The target is NAD(P)H-hydrate epimerase from Eubacteriales.

Target sequence: MELYEKETITCEEMKQLEKMAASKGLSTYEMMENAGTEAAKIILGKCPEAIRNPRAVVFCGKGNNGGDGLVVARKLNEAGWATVVVLVEGNPATEDAKKNYDLIKDKLEILDRREVPASGGFDIVVDAIYGTGFHGELREAGKAAVEAINKMGYQKAIVFAMDIPSGISGDDTGRDEPKNCVTADYTITFHSKKPVHDNPRMTDLIGNVIVVNIGIKEILKETNYE

Starting nanobody (VHH), numbered sequentially along the chain: QVQLQESGGGLVQPGGSLRLSCAASGFTLGSYTMSWVRQAPGEGREWVSAIGSRGGGTYYADSVKGRFTIARDNVKNTLYLLMDSLKSDDTAVYYCARFNKPGRPRDPFDIWGQGTQVTVSS

This is the structural model for those sequences.
Amino acid sequence: MELYEKETITCEEMKQLEKMAASKGLSTYEMMENAGTEAAKIILGKCPEAIRNPRAVVFCGKGNNGGDGLVVARKLNEAGWATVVVLVEGNPATEDAKKNYDLIKDKLEILDRREVPASGGFDIVVDAIYGTGFHGELREAGKAAVEAINKMGYQKAIVFAMDIPSGISGDDTGRDEPKNCVTADYTITFHSKKPVHDNPRMTDLIGNVIVVNIGIKEILKETNYE
Amino acid sequence: QVQLQESGGGLVQPGGSLRLSCAASGFTLGSYTMSWVRQAPGEGREWVSAIGSRGGGTYYADSVKGRFTIARDNVKNTLYLLMDSLKSDDTAVYYCARFNKPGRPRDPFDIWGQGTQVTVSS
């Protein structure tokens, strides 16, 4: 079975597939666009009809998980949702995330984590702080953001985690106890599950896992003369 | 039979203390995020506090932070709310609630206790 066909892959294998897809013409920028677009579709579809004018907040890290979050924010805003972005650890650090930040920086309200009030009245919270690249413990800004996200979720908001809830290692098979992590209602992961998504000990933190396609299967299948 | 049963409410003077208990049956309390929610006369429900299942920590509404403590005893399968420095504004029926797991949100909580009355009067 080819790596791109596996239903569960490690975080390192995901990185390998992204590199392979990029070498075959599906750029990292296109993968980010696809990831945020497909995630936004899920988020729009999971919002209850009873919420007439949804207000969303997207917590973005500096890396590419944050970049995916910036695409989500753009797509939710284009769908008519009042959407706020929180830059948890400052401005985006990667080329693709910077490009996506530039698309929305003059169109959406952008805050640092200290500017988002706990009673902001958000219906939807998106955790785009850390994904497959997370190791170790959160820094102070990340801890504060996780606390804010969880408080919003426990009050009323629906919490979506991009890829992996922040504070949890993607390759965790249940031996570690997370100290500070997002409690998600839904986790939207890209291409394939990671080992943590199948860990029964993490179900209450990860919530319902939804896998979305970002074009990797298609580009790698085509180049194998299929 | 999944059930939650609150106890420990009563009449107390301002500045006093109470400990509320919530006994869970039919499920393992530690496997779920649990919350205390209160309802004052003529008011809607107000979330008070939550304790996460694992790694989720403890959380408090601003109105009670520093005065209330949520705790869990996994041996007794019981949730607690320790209330100190009580004020007249804390007068309410206090409910224990289990956080609703993933799916379509209708209500963030799927199982509720019957409530216990706390009255703070001068």
């Amino acid at each position: 079975m080819e790596l791109y066909e596996k239903e569960t892959i490690t975080c390192e294998e995901m990185k390998q597939l992204e590199k392979m897809a990029a070498s075959k013409g599906l750029s990292t920028y296109e993968m980010m666009e696809n990831a945020g677009t497909e995630a936004a579709k899920i988020i729009l579809g999971k919002c209850p009809e009873a919420i007439r004018n949804p207000r969303a907040v997207v917590f973005c890290g500096k890396g590419n998980n944050g970049g995916d979050g910036l695409v989500v924010a753009r797509k939710l805003n284009e769908a008519g949702w009042a959407t706020v972005v929180v830059l948890v650890e400052g401005n985006p650090a990667t080329e693709d995330a910077k490009k996506n930040y530039d698309l929305i920086k003059d169109k959406l309200e952008i805050l640092d984590r200290r500017e988002v009030p706990a009673s902001g009245g958000f219906d939807i919270v998106v955790d785009a702080i850390y994904g497959t690249g997370f190791h170790g413990e959160l820094r102070e800004a990340g801890k504060a953001a996780v606390e804010a996200i969880n408080k919003m979720g426990y009050q009323k908001a629906i919490v979506f985690a991009m890829d992996i809830p922040s504070g949890i290692s993607g390759d965790d098979t249940g031996r570690d106890e997370p100290k500070n992590c997002v409690t998600a209602d839904y986790t939207i992961t890209f291409h394939s599950k990671k080992p943590v998504h199948d860990n029964p000990r993490m179900t209450d933190l990860i919530g319902n896992v939804i896998v979305v396609n970002i074009g990797i299967k298609e580009i790698l299948k085509e180049t194998n003369y299929e | 039979q999944v059930q939650l049963q609150e106890s420990g409410g009563g009449l107390v003077q301002p500045g006093g203390s109470l400990r509320l208990s919530c006994a869970a049956s039919g499920f393992t309390l530690g496997s779920y995020t649990m919350s205390w929610v209160r309802q004052a006369p003529g008011e809607g429900r107000e979330w008070v506090s939550a304790i996460g299942s694992r790694g989720g920590g403890t959380y408090y509404a601003d109105s009670v932070k520093g005065r209330f403590t949520i705790a869990r005893d996994n041996v007794k399968n019981t949730l607690y709310l320790l209330m100190d420095s009580l004020k007249s504004d804390d007068t309410a029926v206090y409910y224990c609630a289990r956080f609703n797991k993933p799916g379509r949100p209708r209500d963030p909580f799927d199982i509720w206790g019957q409530g216990t009355q706390v009255t703070v009067s001068s």

Every structure and binding outcome described here came from computation, and none was measured in an experiment.

## Round 1: A50V

In the A50V variant, predicted recognition of the target was poorer than in the starting design. Ala50, in the binder's CDR2, had rested against target Tyr154. With valine there, the complex could not be modelled reliably, so there were no new contacts to inspect. A branched side chain may have been too bulky so close to the ring. The starting design remained the incumbent.

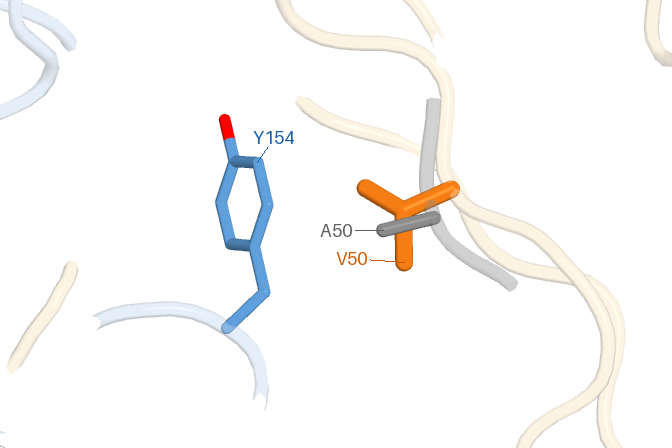
A50V beside target Tyr154, with the old side chain in gray, the new one in orange and the target residue in blue. In every panel, a dashed line is a polar contact in that particular model; only those that persist from model to model count as bonds in the text.

## Round 2: G56A/P102Q

With G56A/P102Q, the complex was predicted to hold together about as well as before. In CDR2, Gly56 had grazed target Asn150, whereas alanine brushed Pro178, Lys179, Cys181 and Leu205. In CDR3, glutamine replaced proline's packing against target Asn208 with a hydrogen bond, while binder Phe99 lost its contact with target Gly153.

A new hydrogen bond must pay for the water it displaces, so this may have been an even trade, although the two mutations could also have offset each other. Neither was kept.

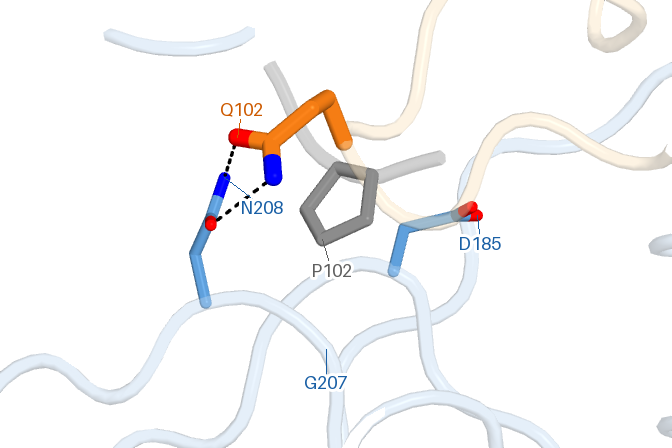
P102Q with target Asp185, Gly207 and Asn208.

## Round 3: G57T

With G57T, the binder outperformed the incumbent in the prediction. Gly57 in CDR2 had made no consistent contact, and threonine just reached target Lys179 and Asn180. Binder Arg54 also stopped sitting close to the like charge of target Arg201.

The new contacts were light, so the benefit may have come from easing that repulsion, or from threonine restricting a flexible loop. G57T was carried forward.

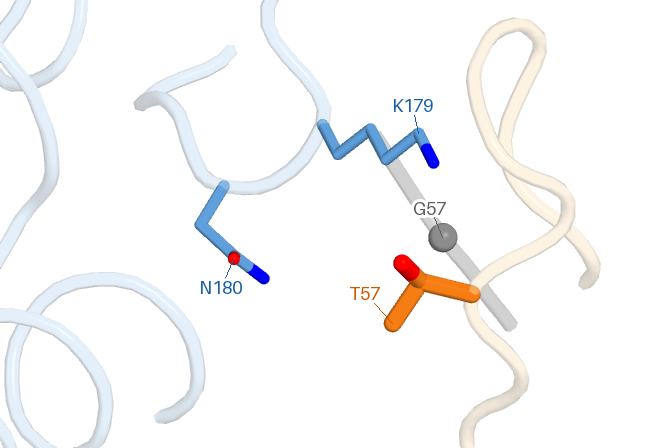
G57T with target Lys179 and Asn180.

## Round 4: R106G

Variant R106G gave roughly the same predicted affinity as the incumbent. Arg106 in CDR3 had leaned on target Pro48, and glycine made no lasting contact. Removing such a long side chain at no evident cost suggested that this packing contributed little. The incumbent kept its arginine.

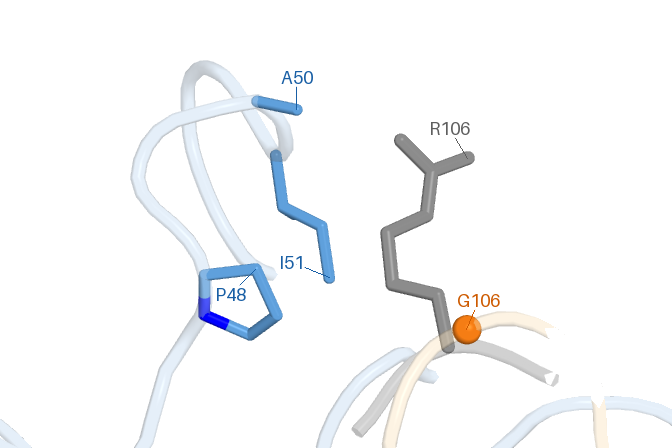
R106G with the target's Pro48, Ala50 and Ile51.

## Round 5: F109Y

In the F109Y variant, predicted recognition was greatly improved over the incumbent. Phe109 in CDR3 had only skimmed target Tyr154, but tyrosine formed a hydrogen bond to that residue's backbone. Binder Lys101 also gained packing and a salt bridge with target Asp185.

Tyrosine keeps the aromatic ring and adds just a hydroxyl, so the likely explanation was that a ring already near the target could now anchor itself, perhaps settling the rest of CDR3. F109Y joined G57T in the incumbent.

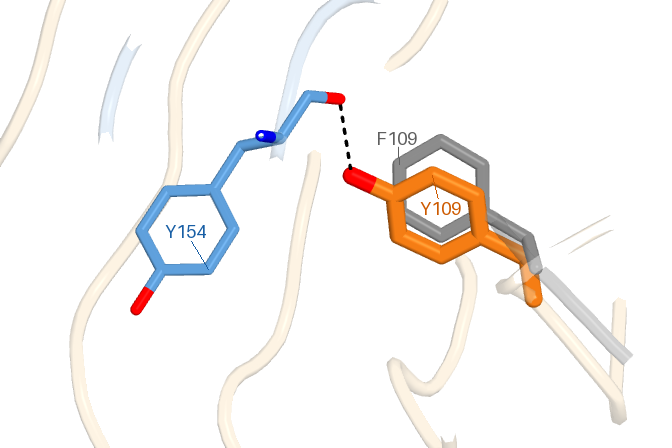
F109Y with target Tyr154.

## Round 6: F99M

Owing to F99M, the modelled complex weakened sharply. Both phenylalanine and methionine at this CDR3 position packed against target Tyr154. Elsewhere, binder Pro102 gained contact with target Gly207, while Lys101 lost its packing and salt bridge with target Asp185.

A flexible thioether can reach the same partner as a flat, rigid ring without supporting it equally well. Phenylalanine probably fitted Tyr154 better and may have helped shape the loop. It was retained.

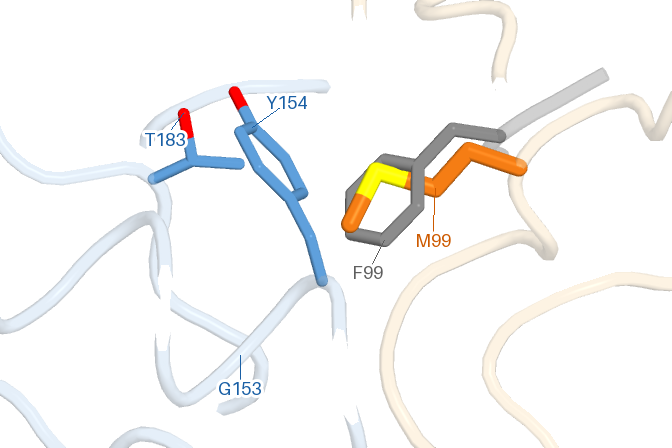
F99M with target Gly153, Tyr154 and Thr183.

## Round 7: R54S

The R54S binder was predicted to underperform the incumbent by a wide margin. Arg54 in CDR2 had formed salt bridges with target Glu177 and Asp204, donated a hydrogen bond to the backbone of Arg201 and lain against Leu205. Serine managed only to pack against Glu177.

Arginine's long stem and positive tip appeared well matched to this acidic patch, and serine had neither the reach nor the charge. The mutation was dropped.

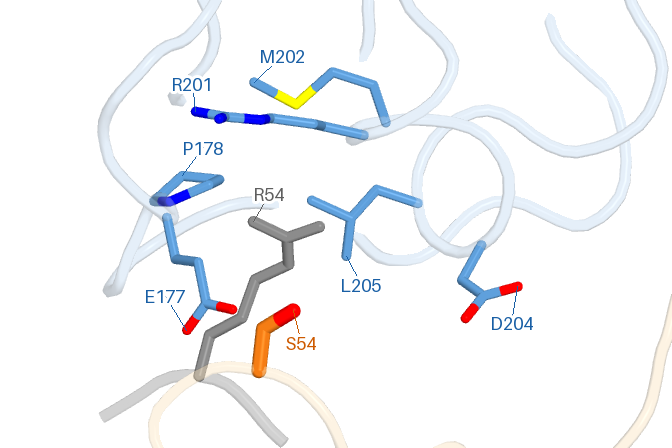
R54S with target Glu177, Arg201, Asp204 and Leu205 among the surrounding residues.

## Round 8: R54D

Variant R54D brought a loss of predicted affinity. Arginine's salt bridges and backbone hydrogen bond disappeared, the binder shifted on the target, and aspartate settled against target Cys181 and Leu205.

A negative charge would be expected to suit target Glu177 and Asp204 poorly, yet the penalty was smaller than with serine, so charge alone did not explain the ranking. The shift may have allowed some compensation. Arg54 stayed.

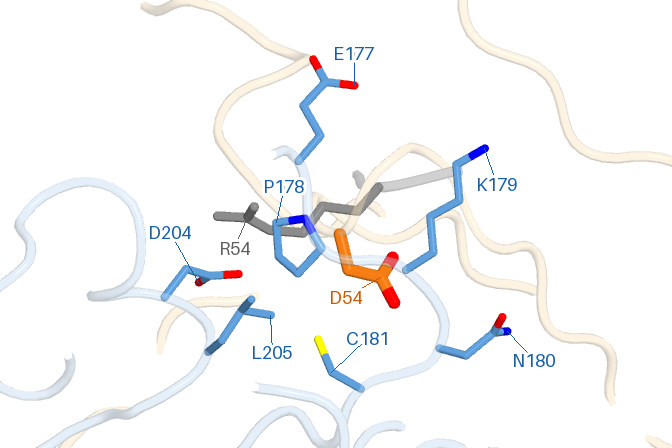
R54D amid target residues including Glu177, Cys181, Asp204 and Leu205.

## Round 9: G52D/R106G

In the G52D/R106G variant, computed recognition of the target improved over the incumbent. Gly52 in CDR2 had lacked a stable partner, and aspartate made light contact with target Tyr154 and Lys179. In CDR3, Arg106 had been grazing the target's Pro48 and Ala50, whereas glycine brushed Ile158.

R106G alone had been neutral in round 4, which pointed toward Asp52, perhaps through attraction to the positive Lys179. That test preceded F109Y, however, so the credit could not be assigned firmly. Both mutations were carried forward.

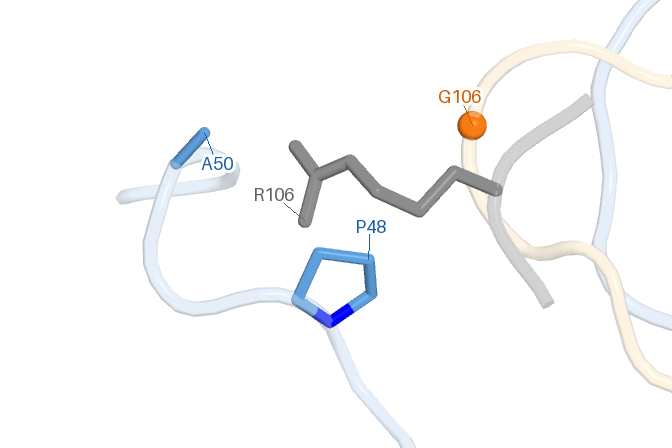
R106G with the target's Pro48 and Ala50.

## Round 10: G103L

After G103L, the complex was predicted to stay about as stable as before. Gly103 in CDR3 had lightly touched target Asp185, Tyr186 and Asn208, while leucine found no regular partner. A hydrophobic side chain generally helps when it is buried against something, and this one apparently added no useful surface to the interface. It was not adopted.

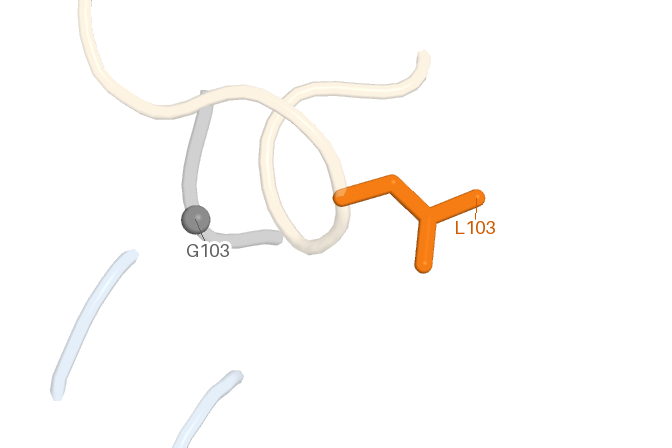
G103L, with the old binder overlaid on the new pose and no target residue near enough to draw.

## Round 11: F99M/P102D

With F99M/P102D, the binder fell short of the incumbent in the prediction. Met99 again preserved packing against target Tyr154. Pro102 had made glancing contacts with target Ala184, Asp185, Thr203, Gly207 and Asn208, and aspartate held none of them. Further along CDR3, Arg104 gained packing with target Asp185, and Pro108 with target Lys156.

The result agreed with the earlier cost of F99M, but the separate effect of Asp102 could not be read from this pair. The incumbent was unchanged.

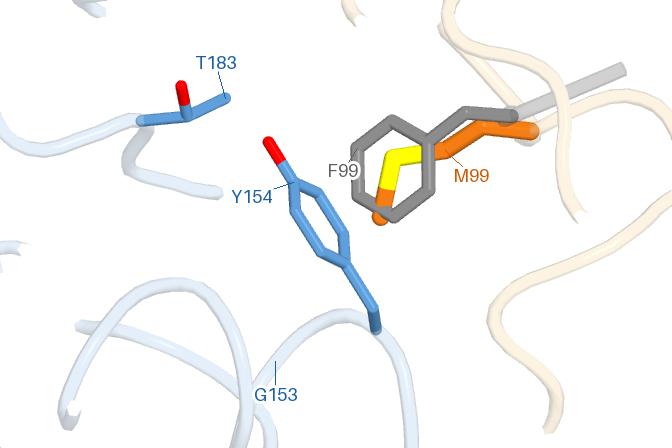
F99M from the double mutant, with target Gly153, Tyr154 and Thr183.

## Round 12: R54N/Y109T

Variant R54N/Y109T showed a large loss of predicted affinity. Asn54 gave up arginine's salt bridges, instead packing against target Pro178, Lys179, Cys181 and Leu205 and hydrogen bonding to the Cys181 backbone. Thr109 lost tyrosine's bond to the backbone of target Tyr154 and made no dependable contact. The binder also moved, and its Phe99 no longer packed against Tyr154.

Shortening both side chains probably released anchors in CDR2 and CDR3 together, though their shares of the loss were unresolved. Both mutations were discarded.

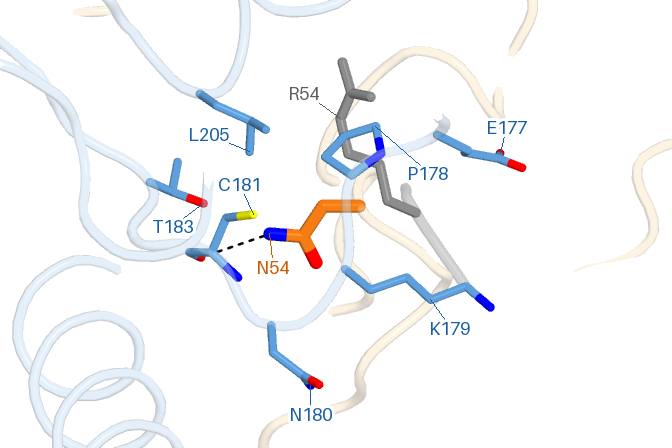
R54N with nearby target residues including Pro178, Lys179, Cys181 and Leu205.

## Round 13: D52I

In the D52I variant, modelled recognition was poorer than in the incumbent. Aspartate's light contacts with target Tyr154 and Lys179 gave way to equally light ones with Asn150, Tyr154, Cys181, Thr183 and Leu205. The backbone of binder Gly55 gained a hydrogen bond to target Glu177, Thr57 gained one to the target's Lys179 backbone, and Phe99 packed against target Gly153. However, binder Arg54 lost its salt bridge with target Asp204.

That loss, or the removal of the negative charge near Lys179, may have outweighed all the additions. Asp52 was kept.

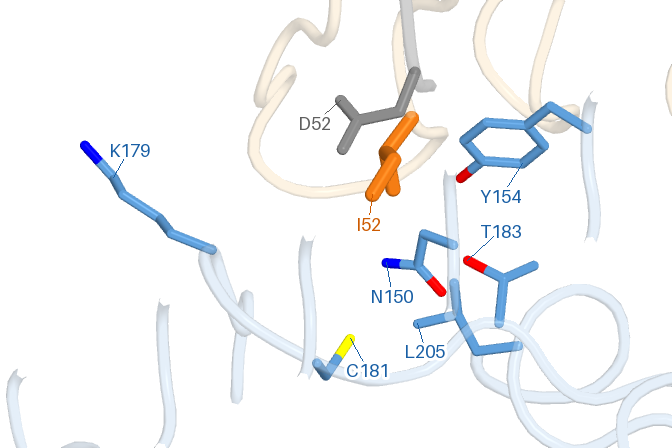
D52I with target Asn150, Tyr154, Lys179, Cys181, Thr183 and Leu205.

## Round 14: G55T

Owing to G55T, the complex was predicted to weaken. Gly55 in CDR2 had no persistent target contact, and threonine only grazed target Lys179. Binder Asp52 gained a hydrogen bond to target Tyr154, and binder Lys101 gained packing with target Thr183.

These contacts did not explain the decline. Possibly the loop needed a backbone conformation that glycine adopts more easily than threonine. Gly55 remained in place.

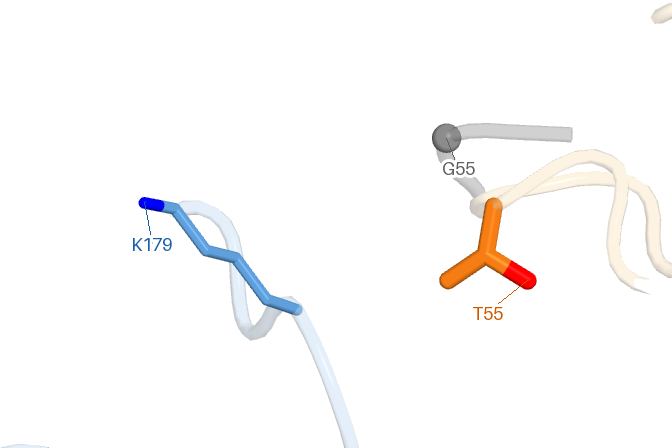
G55T with target Lys179.

## Round 15: S53T/Y109A

The S53T/Y109A binder was computed to perform far below the incumbent. Ser53 in CDR2 had hydrogen bonded to target Asp204, but threonine made only marginal contact despite retaining a hydroxyl. Ala109 in CDR3 was too short to replace tyrosine's bond to the backbone of target Tyr154.

Round 5 made the loss of tyrosine a plausible contributor, and threonine's extra methyl may have misaligned its hydroxyl. Neither mutation was tested alone, and neither was kept.

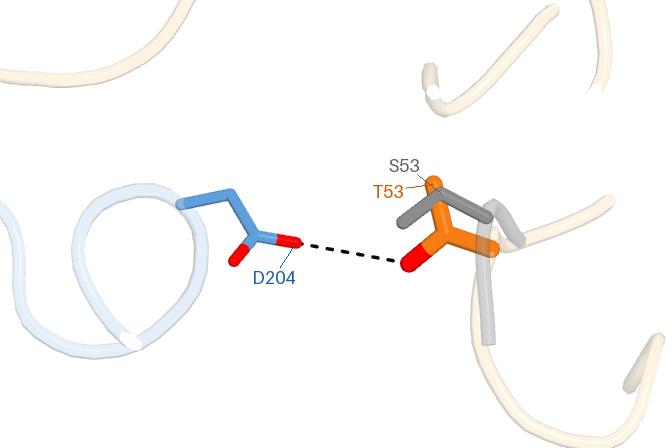
S53T with target Asp204.

## The best design and what the target favored

The best design was the incumbent from round 9, carrying G52D/G57T/R106G/F109Y. Its predicted binding ranked far above that of the starting design, and its interface was modelled with confidence.

Final sequence: QVQLQESGGGLVQPGGSLRLSCAASGFTLGSYTMSWVRQAPGEGREWVSAIDSRGGTTYYADSVKGRFTIARDNVKNTLYLLMDSLKSDDTAVYYCARFNKPGRPGDPYDIWGQGTQVTVSS

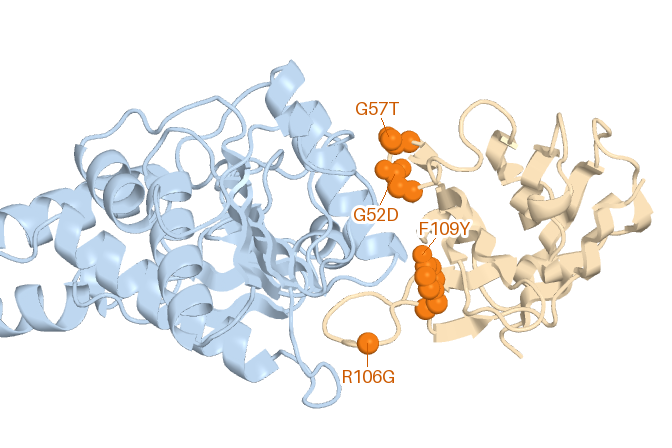
The whole final complex, with the target in pale blue, the binder in pale orange and side chains that differ from the start as orange spheres.

The predictions favored a binder that closely surrounded Tyr154 on a target helix. Binder Thr33, Trp47, Ala50, Tyr59 and Phe99 all packed against it, and Tyr109 hydrogen bonded to its backbone. The preferred side chains were a small one at 50, an aromatic ring at 99 and a hydroxyl-bearing ring at 109. Nearby, the framework's Tyr59 hydrogen bonded to target Asn150, while the Tyr60 backbone and Asp62 engaged target Lys151, although these binder positions were never varied.

At the acidic patch formed by target Glu177 and Asp204, the predictions favored the long, positive Arg54, accompanied by Ser53 as a hydrogen bond partner. Around them in CDR2, the best combination had aspartate at 52, glycine at 55 and threonine at 57. CDR3 positions 103 and 106 tolerated the changes tried.

The predictions argued against valine at 50, isoleucine at 52, threonine at 55, methionine at 99 and variants that shortened Arg54 or Tyr109. Extra contacts alone were a poor guide to predicted affinity, and the best-ranked design kept both the arginine's salt bridges and the aromatic cluster around target Tyr154.